# Designing a minibinder against an Actinomadura carbohydrate binding domain-containing protein

The target is a carbohydrate binding domain-containing protein from Actinomadura.

Target sequence: MTLAVLVAAGTVSGTGAAAMADQAPSEMLSNGTFDTGSNPWYGNDADISVTDGELEASVPSGGFGELPGGVVNPWDRSVVYPGLSFTGYQLYKLSFDARATRDVTIDASVYTYEGLYIPYWEHPIELGTSTRHFEVPVAVYATASDRRLGFQLGTDGPSYRMYLDNVSLTPVQDD

Starting binder sequence: MKSFEELWEKILNGEDLSEEEIEEFISYISGDAFLEELREALGDNDDSFSDEEKKHIHKMFRKISKFNLKKILR

This is the structural model for those sequences.
């Protein structure tokens, strides 16, 4: 065995990659670029499709559980990535590119649904009609498995479309 | 220190929790027992809470999310 062979076999490329091998941030999401269709992403009362490498969500007006006077729950319409595990007090970074066909505020959340919407983390996202890049910190209050990442799209306004691409969720390393 | 039941009743009624009360509530809901009790209470029935109560619960969980994130980022 030569030193060059050992280095190639035992050393990762780049200093940052080598430093992260054991505890490296890893991508928690598959198919956040939508290169292979929409799976495992799904829509909840919002039709989703993939065109030109973007997820499109068609969001009807209103929601199912509205109070008199037009109250609409954001989670009545959603785009969801299921089956995630989080460590409590661990900081994560969620990043994505998004726009909508009108100005709209949506929620990004880590949540479960047990007949009741239970967010572990929730953050408002202000969308415009031009694609923007978003980076938001994520932290949950408890270690948990089988959680969902959701974009909660329900509004009391008219129907719209939301476009999503380049979604990434990674733990933040403390150096 | 307040019990889970006292804090939960405050939330359902739309009462604010202090930061100390939020920390106490987080300690109760961080365990697996909270979700198990919620599943048993709700089953498949989404009528266990009124629309007003659901609104109060959501508002509090959003507040908890902000509180927890601020604490971690300090």
């Amino acid at each position: 065995m030569t030193l060059a062979v050992l280095v190639a076999a035992g050393t990762v490329s780049g200093t940052g990659a080598a430093a992260m091998a054991d505890q490296a941030p890893s991508e928690m999401l598959s198919n956040g670029t939508f290169d292979t269709g929409s799976n495992p992403w799904y829509g909840n009362d919002a039709d989703i499709s993939v065109t030109d490498g973007e997820l499109e969500a068609s969001v009807p007006s209103g929601g199912f559980g509205e109070l008199p006077g037009g109250v609409v729950n954001p989670w009545d319409r959603s785009v969801v990535y299921p089956g995630l595990s989080f460590t409590g007090y661990q900081l994560y970074k969620l990043s994505f590119d998004a726009r909508a066909t009108r100005d709209v505020t949506i929620d990004a959340s880590v949540y479960t649904y047990e007949g009741l919407y239970i967010p572990y983390w929730e953050h408002p996202i202000e969308l415009g009609t031009s694609t923007r890049h978003f980076e938001v910190p994520v932290a949950v209050y408890a270690t948990a498995s089988d959680r969902r990442l959701g974009f909660q799209l329900g509004t009391d306004g008219p129907s719209y479309r939301m476009y999503l691409d380049n979604v990434s969720l990674t733990p933040v390393q403390d150096d | 220190m307040k019990s889970f039941e006292e804090l939960w009743e405050k939330i359902l009624n739309g009462e604010d929790l202090s930061e100390e009360e939020i920390e106490e509530f987080i300690s109760y809901i961080s365990g697996d027992a909270f979700l198990e009790e919620l599943r048993e209470a709700l089953g498949d029935n989404d009528d266990s809470f009124s629309d007003e109560e659901k609104k109060h619960i959501h508002k509090m969980f959003r507040k908890i999310s902000k509180f927890n994130l601020k604490k971690i980022l300090r």

All structures and binding effects described here are computed rather than measured.

## The binder's helix 4

Step 1. Are H58Q and N68F together predicted to weaken or strengthen the binder's grip on the target?

Result: They strengthen the predicted grip, and both swaps are carried forward.

The binder's Asn68 hydrogen-bonds to the backbone of target Val140 and rests against Tyr141. Phe68 gives up that bond but covers the target's Tyr89, Ala139, Val140 and Tyr141, a largely nonpolar patch that plausibly suits an aromatic ring. Earlier in helix 4, His58 touches target Trp75 and Tyr117 and hydrogen-bonds to Glu122, whereas Gln58 lies against Trp75 and Leu116.

The binder also shifts, bringing its Leu35 onto target Tyr120 and taking its Phe49 off target Leu116. Neither swap can be credited alone.

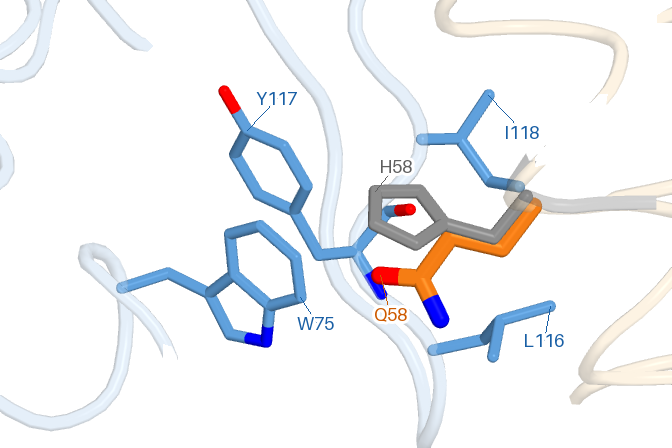
H58Q beside target Trp75, Leu116 and Tyr117, with the old side chain in gray, the new one in orange and target residues in blue. The close-ups each come from a single predicted structure, whose polar contacts are dashed; only those that persist from model to model count as bonds in the text.

Step 2. Claim: adding F68Y and L69V gives a better predicted binder than the best design so far. Agree or disagree?

Result: Disagree; it is predicted to bind worse, so the step 1 design stays.

Binder Tyr68 keeps the neighbours of Phe68 and adds hydrogen bonds to the backbone of target Tyr89 and Val140. Binder Val69 touches target Trp121, as Leu69 does. These contacts do not explain the decline. Stripping water from the new hydroxyl may cost more than its bonds repay, or valine may suit the helix less well.

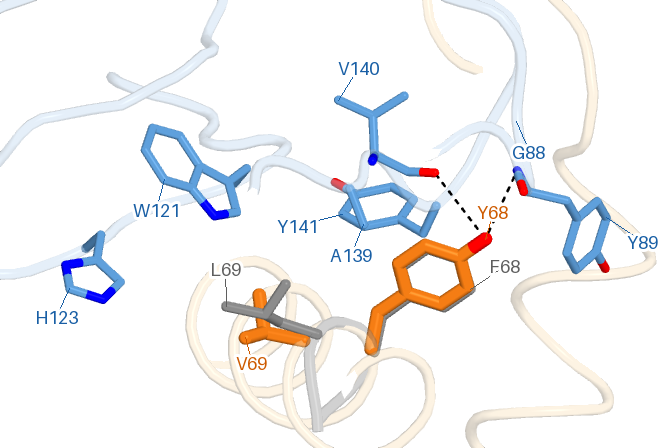
F68Y and L69V beside target Tyr89, Trp121, Val140 and Tyr141.

## The binder's helices 3 and 4 and the loop before them

Step 3. Is predicted binding better after D32E and Q58V, or not?

Result: It is not. Predicted binding is far worse, and both swaps are dropped.

Asp32, in a binder loop, only grazes target Thr143, while binder Gln58 sits against target Trp75 and Leu116. The variant cannot be placed reliably on the target, so its contacts are unknown. A short, branched valine may fail to reach as glutamine does, though the loop swap could also contribute.

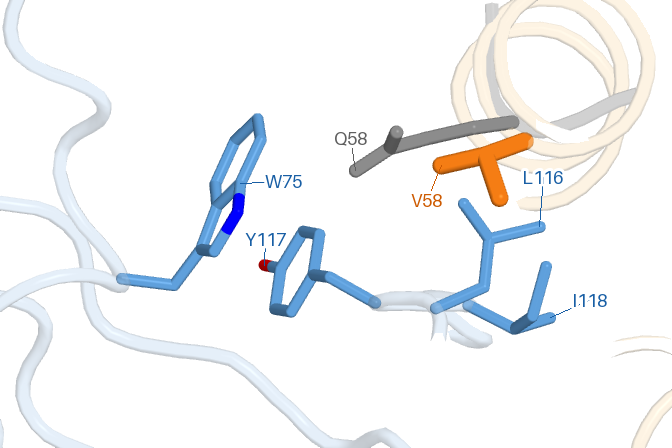
Q58V with target Trp75, Leu116, Tyr117 and Ile118.

Step 4. What do G43H and S65Y do to the modelled interaction with the target?

Result: They loosen the modelled interaction greatly and are discarded.

Gly43 in binder helix 3 lies at the fringe of target Glu114, and Ser65 in helix 4 nestles against target Tyr120. No dependable arrangement emerges for the variant. Both swaps put a ring where a very small residue sits, so crowding is a reasonable guess.

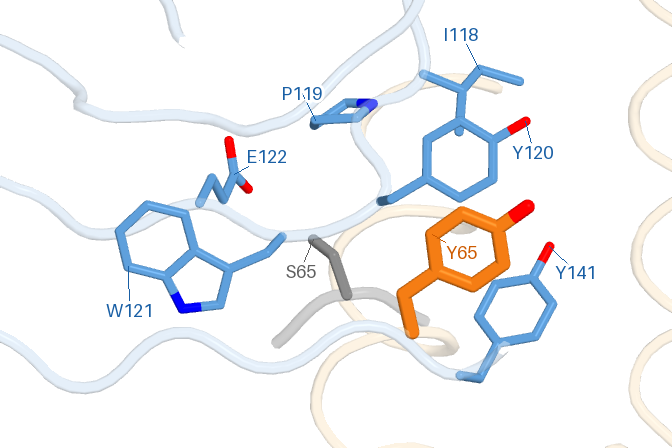
S65Y among target Pro119, Tyr120, Trp121 and Tyr141.

Step 5. Do L35Y and L69P weaken or strengthen the predicted grip?

Result: They weaken the predicted grip sharply, so both leucines stay.

Leu35 in binder helix 3 contacts target Tyr120 and Tyr141, and binder Leu69 contacts target Trp121. Where the variant would sit is uncertain. Proline lacks the backbone hydrogen that helical bonding needs and may distort helix 4, while tyrosine may be too large or polar for position 35.

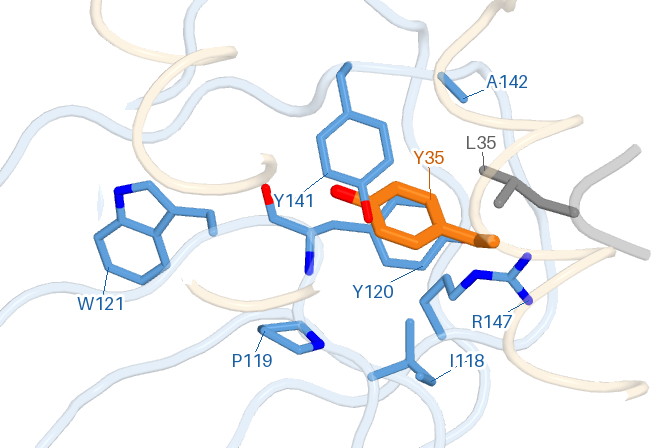
L35Y near target Tyr120, Tyr141, Ala142 and Arg147.

Step 6. Claim: the variant with G31Y, R39S and L69W is expected to bind better than the best design so far. Agree or disagree?

Result: Disagree; it is expected to bind far worse and is set aside.

Arg39 in binder helix 3 hydrogen-bonds to target Thr112 and forms a salt bridge with Glu114, although it also lies near the target's like-charged Arg147. Serine has neither the charge nor the reach for that bridge. The other swaps add bulk at the binder's loop residue Gly31, which skims target Ala142 and Thr143, and at position 69 beside target Trp121. Without a trustworthy complex, any of these changes could be responsible.

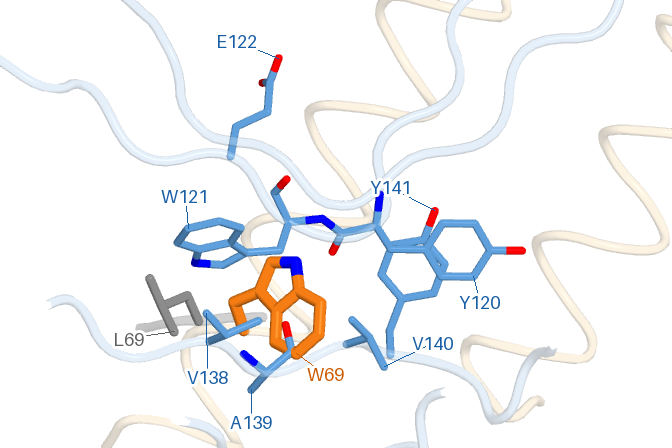
L69W near target Trp121, Val138 and Ala139.

## Around the target's Trp75, Tyr120 and Tyr141

Step 7. Is computed binding better after Q58R and F68L, or not?

Result: No, computed binding is worse, and neither swap is kept.

Binder Arg58 still touches target Trp75 but loses the contact that Gln58 makes with target Leu116. Binder Leu68 meets the same patch as Phe68, though its smaller side chain may cover it less fully. The binder also moves, separating its Arg39 from target Thr112 and its Leu42 from target Ile118, so the cost may be spread across the interface.

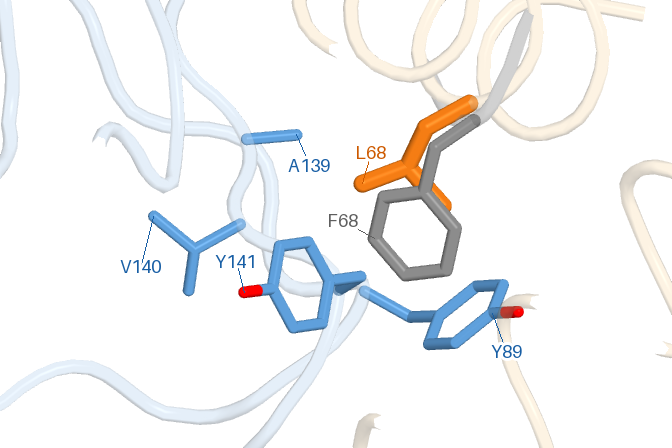
F68L beside target Tyr89, Ala139, Val140 and Tyr141.

Step 8. What do Q58A and S65I do to the predicted interaction?

Result: The predicted interaction becomes much looser, and the pair is dropped.

The variant has no clear placement to inspect. Alanine is probably too short to replace binder Gln58 against target Trp75 and Leu116. Isoleucine, meanwhile, adds branched bulk where binder Ser65 meets target Tyr120, which could hold the helix away.

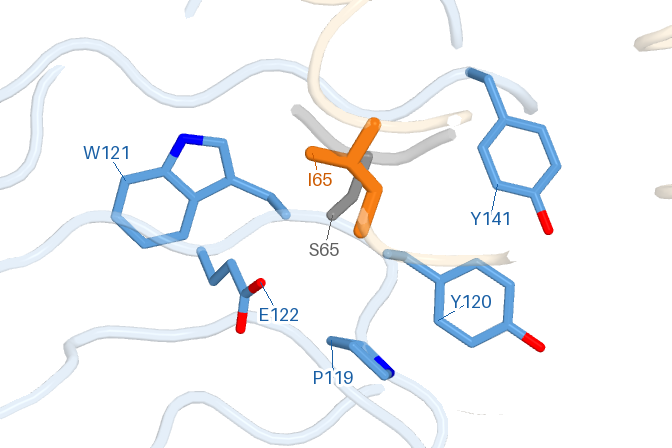
S65I among target Pro119, Tyr120, Trp121 and Glu122.

Step 9. Would you expect I26F, S30P and L35F to weaken or strengthen the modelled grip?

Result: They weaken the modelled grip, and the step 1 design remains the best so far.

In binder helix 2, Phe26 settles against target Tyr141, which Ile26 only brushes. Pro30 makes no lasting contact, whereas Ser30 lightly touches the target around Tyr141. Binder Phe35 keeps target Tyr120 and Tyr141 and adds Ala142.

Elsewhere, binder Ile29 loses target Tyr141, and binder Leu69 trades target Trp121 for Pro137. The new rings may displace useful packing, or proline may disturb helix 2.

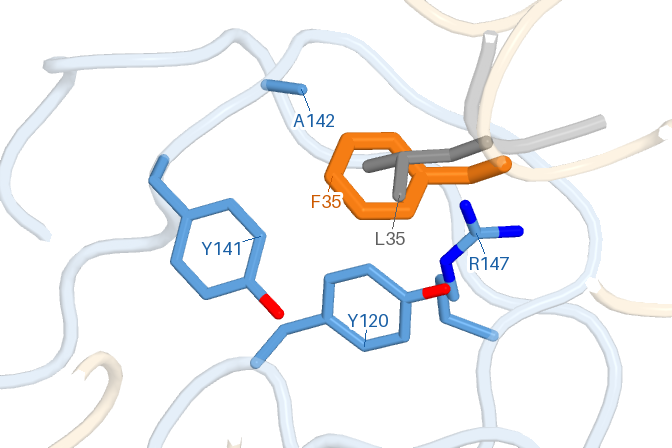
L35F beside target Tyr120, Tyr141, Ala142 and Arg147.

## The binder's Leu42, Phe68 and salt bridges

Step 10. Claim: L42R with F68Y makes a better predicted binder than the best design so far. Agree or disagree?

Result: Disagree; predicted binding is much worse, and neither swap goes forward.

Leu42 in binder helix 3 rests on the target's nonpolar Leu116 and Ile118. The variant's contacts cannot be established, but a charged arginine is a poor chemical match for that surface. F68Y accompanies a smaller decline in step 2, which casts suspicion on L42R without isolating it.

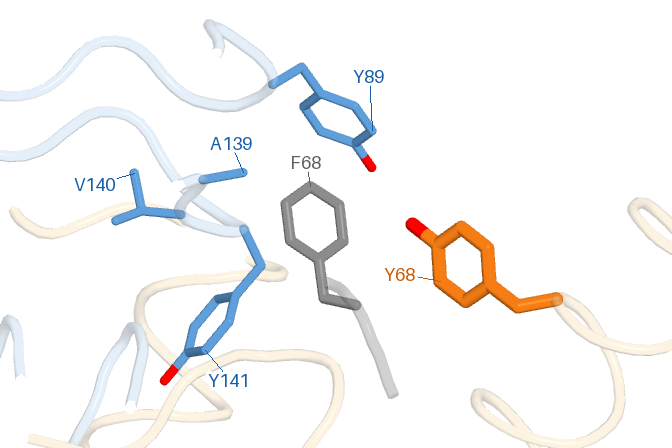
F68Y with target Tyr89, Ala139, Val140 and Tyr141.

Step 11. Is predicted binding better after I26L, R62N and F68Y, or not?

Result: No, it is predicted to be far worse, and the swaps are discarded.

Arg62 in binder helix 4 lies along target Trp75 and Pro119 and forms salt bridges with Asp107 and Glu122. Short, neutral asparagine is unlikely to do either job. Binder Ile26 has only a glancing contact with the target, so its swap may matter less. The bound arrangement is unresolved, however, and F68Y may share the blame.

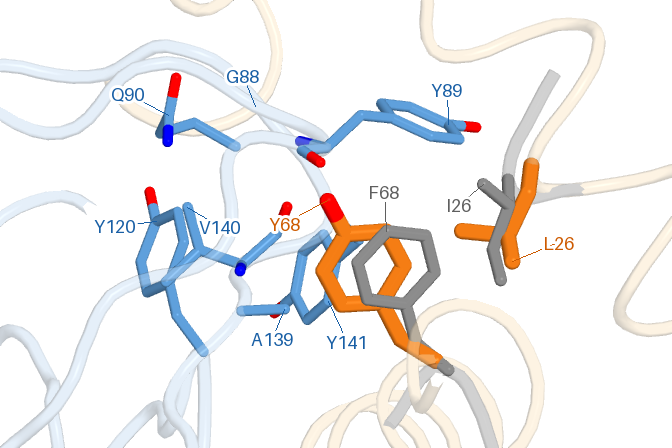
F68Y and I26L near target Tyr89, Ala139, Val140 and Tyr141.

Step 12. What do R39S and S65A do to the computed interaction?

Result: They loosen the computed interaction severely and are not retained.

As in step 6, serine removes the charge that pairs binder Arg39 with target Glu114, and no convincing complex appears. Alanine removes only the hydroxyl of binder Ser65, next to target Tyr120. Crowding cannot explain this case, so the lost arginine, a specific need for serine, or both may matter.

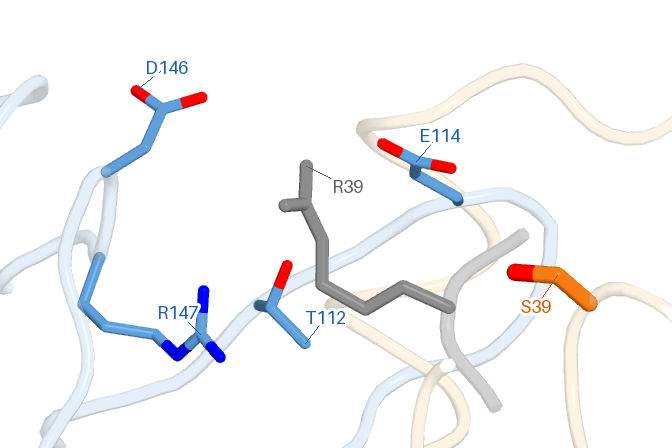
R39S near target Thr112, Glu114, Asp146 and Arg147.

Step 13. Do E36D, L42M and R62I weaken or strengthen the expected grip?

Result: They weaken the expected grip greatly, leaving the best design so far unchanged.

Glu36 in binder helix 3 forms a salt bridge with target Arg147, which the shorter aspartate may struggle to reach. Binder position 42, facing target Leu116 and Ile118, stays nonpolar. Isoleucine cannot reproduce the pairing of binder Arg62 with target Asp107 and Glu122. Lost charge pairing is plausible, but the variant's placement is too uncertain to confirm it.

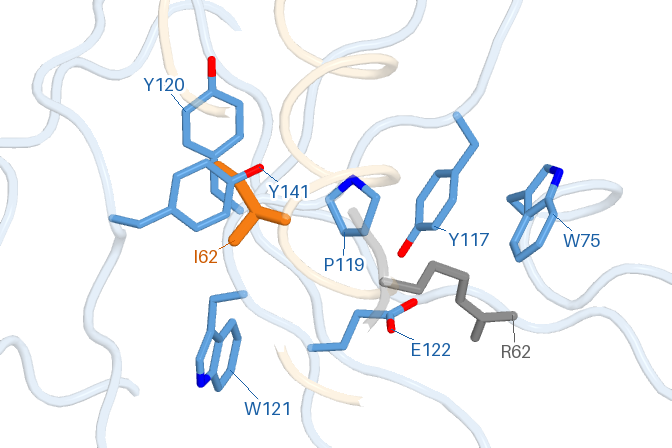
R62I near target Trp75, Pro119 and Glu122.

## The C-terminal stretch of the binder's helix 4

Step 14. Claim: the variant with I26N, I64K and L73R is predicted to bind better than the best design so far. Agree or disagree?

Result: Disagree; it is predicted to bind far worse and is dropped.

Binder Ile64 leans on target Tyr141, binder Leu73 on target Pro137, and binder Ile26 sits at the edge of target Tyr89 and Tyr141. Each swap replaces a hydrophobic side chain with a polar or charged one. No reliable structure shows the consequences, but these surfaces probably offer little in return for pulling such groups out of water.

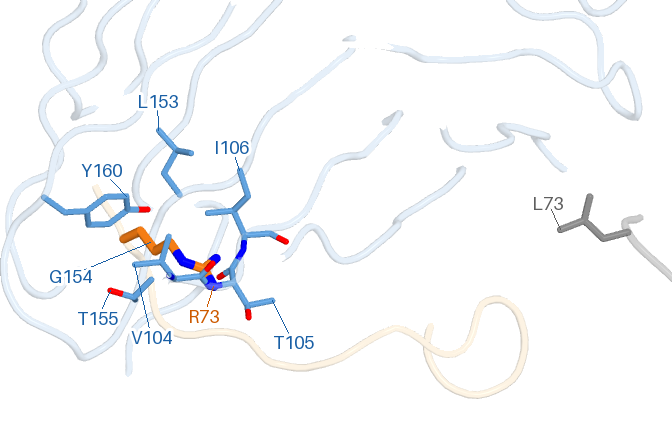
L73R with target Val104, Thr105, Ile106 and Tyr160.

Step 15. What do F61M, L69M and I72F do to the predicted interaction?

Result: They tighten the predicted interaction greatly, and all three are kept.

Where binder Leu69 touches only target Trp121, Met69 also reaches Pro137, Val138 and Ala139. Binder Phe72 keeps the contacts of Ile72 with target Tyr89 and Ala139 and adds Leu91. Binder Met61 stays on target Ile118 but gives up the contact of Phe61 with target Tyr141.

A flexible, unbranched methionine may follow the surface at position 69 better than leucine, valine, proline or tryptophan. Fuller nonpolar coverage is a likely reason for the gain, though no swap is tested alone.

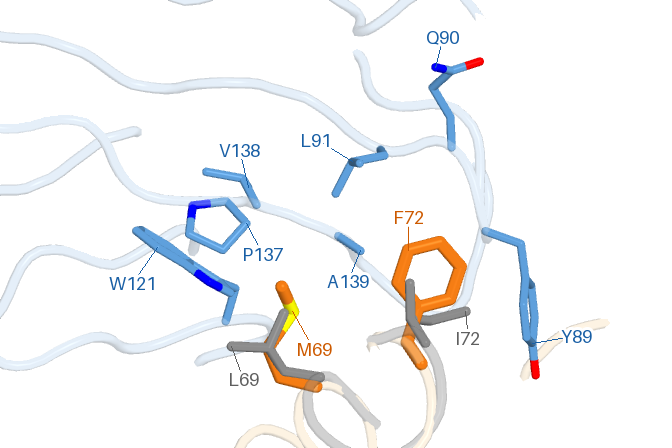
L69M and I72F beside target Tyr89, Leu91, Trp121, Pro137 and Ala139.

## The whole interface

The best design overall carries H58Q, F61M, N68F, L69M and I72F. It is predicted to bind far better than the starting design, and its interface is modelled with confidence.

Final binder sequence: MKSFEELWEKILNGEDLSEEEIEEFISYISGDAFLEELREALGDNDDSFSDEEKKHIQKMMRKISKFFMKKFLR

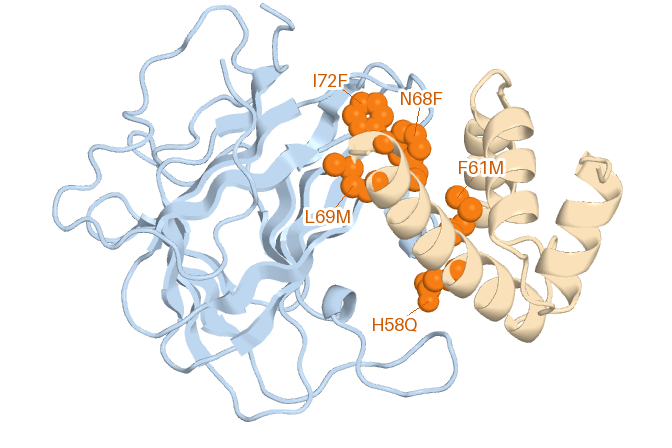
The whole final complex, with the target in pale blue, the binder in pale orange and the side chains that differ from the start as orange spheres.

The swaps all come in groups, so preferences at single positions are inferences. The predictions favor a broad nonpolar face on binder helix 4. Phe68 and Phe72 cover the target around Tyr89 and Ala139, Met69 reaches from target Trp121 to Pro137, and Leu73 also meets Pro137. Further hydrophobic side chains complete the fit: binder Ile26, Ile29, Leu35 and Ile64 surround target Tyr141, while binder Leu42 and Met61 meet target Ile118.

They also favor keeping long, charged side chains: binder Glu36 for target Arg147, binder Arg39 for target Glu114 and Asp146, and binder Arg62 for target Asp107 and Glu122. A neutral, polar Gln58 suits the site by target Trp75, and in the final design it hydrogen-bonds to the backbone of target Tyr117. The binder's small Gly43 and Ser65 appear worth preserving where the helices approach target Glu114 and Tyr120.

The predictions discourage shortening the binder's salt-bridging residues, putting charge on its nonpolar contacts, placing proline in its helices, adding bulk at positions 43 and 65, and replacing Phe68 with tyrosine or leucine.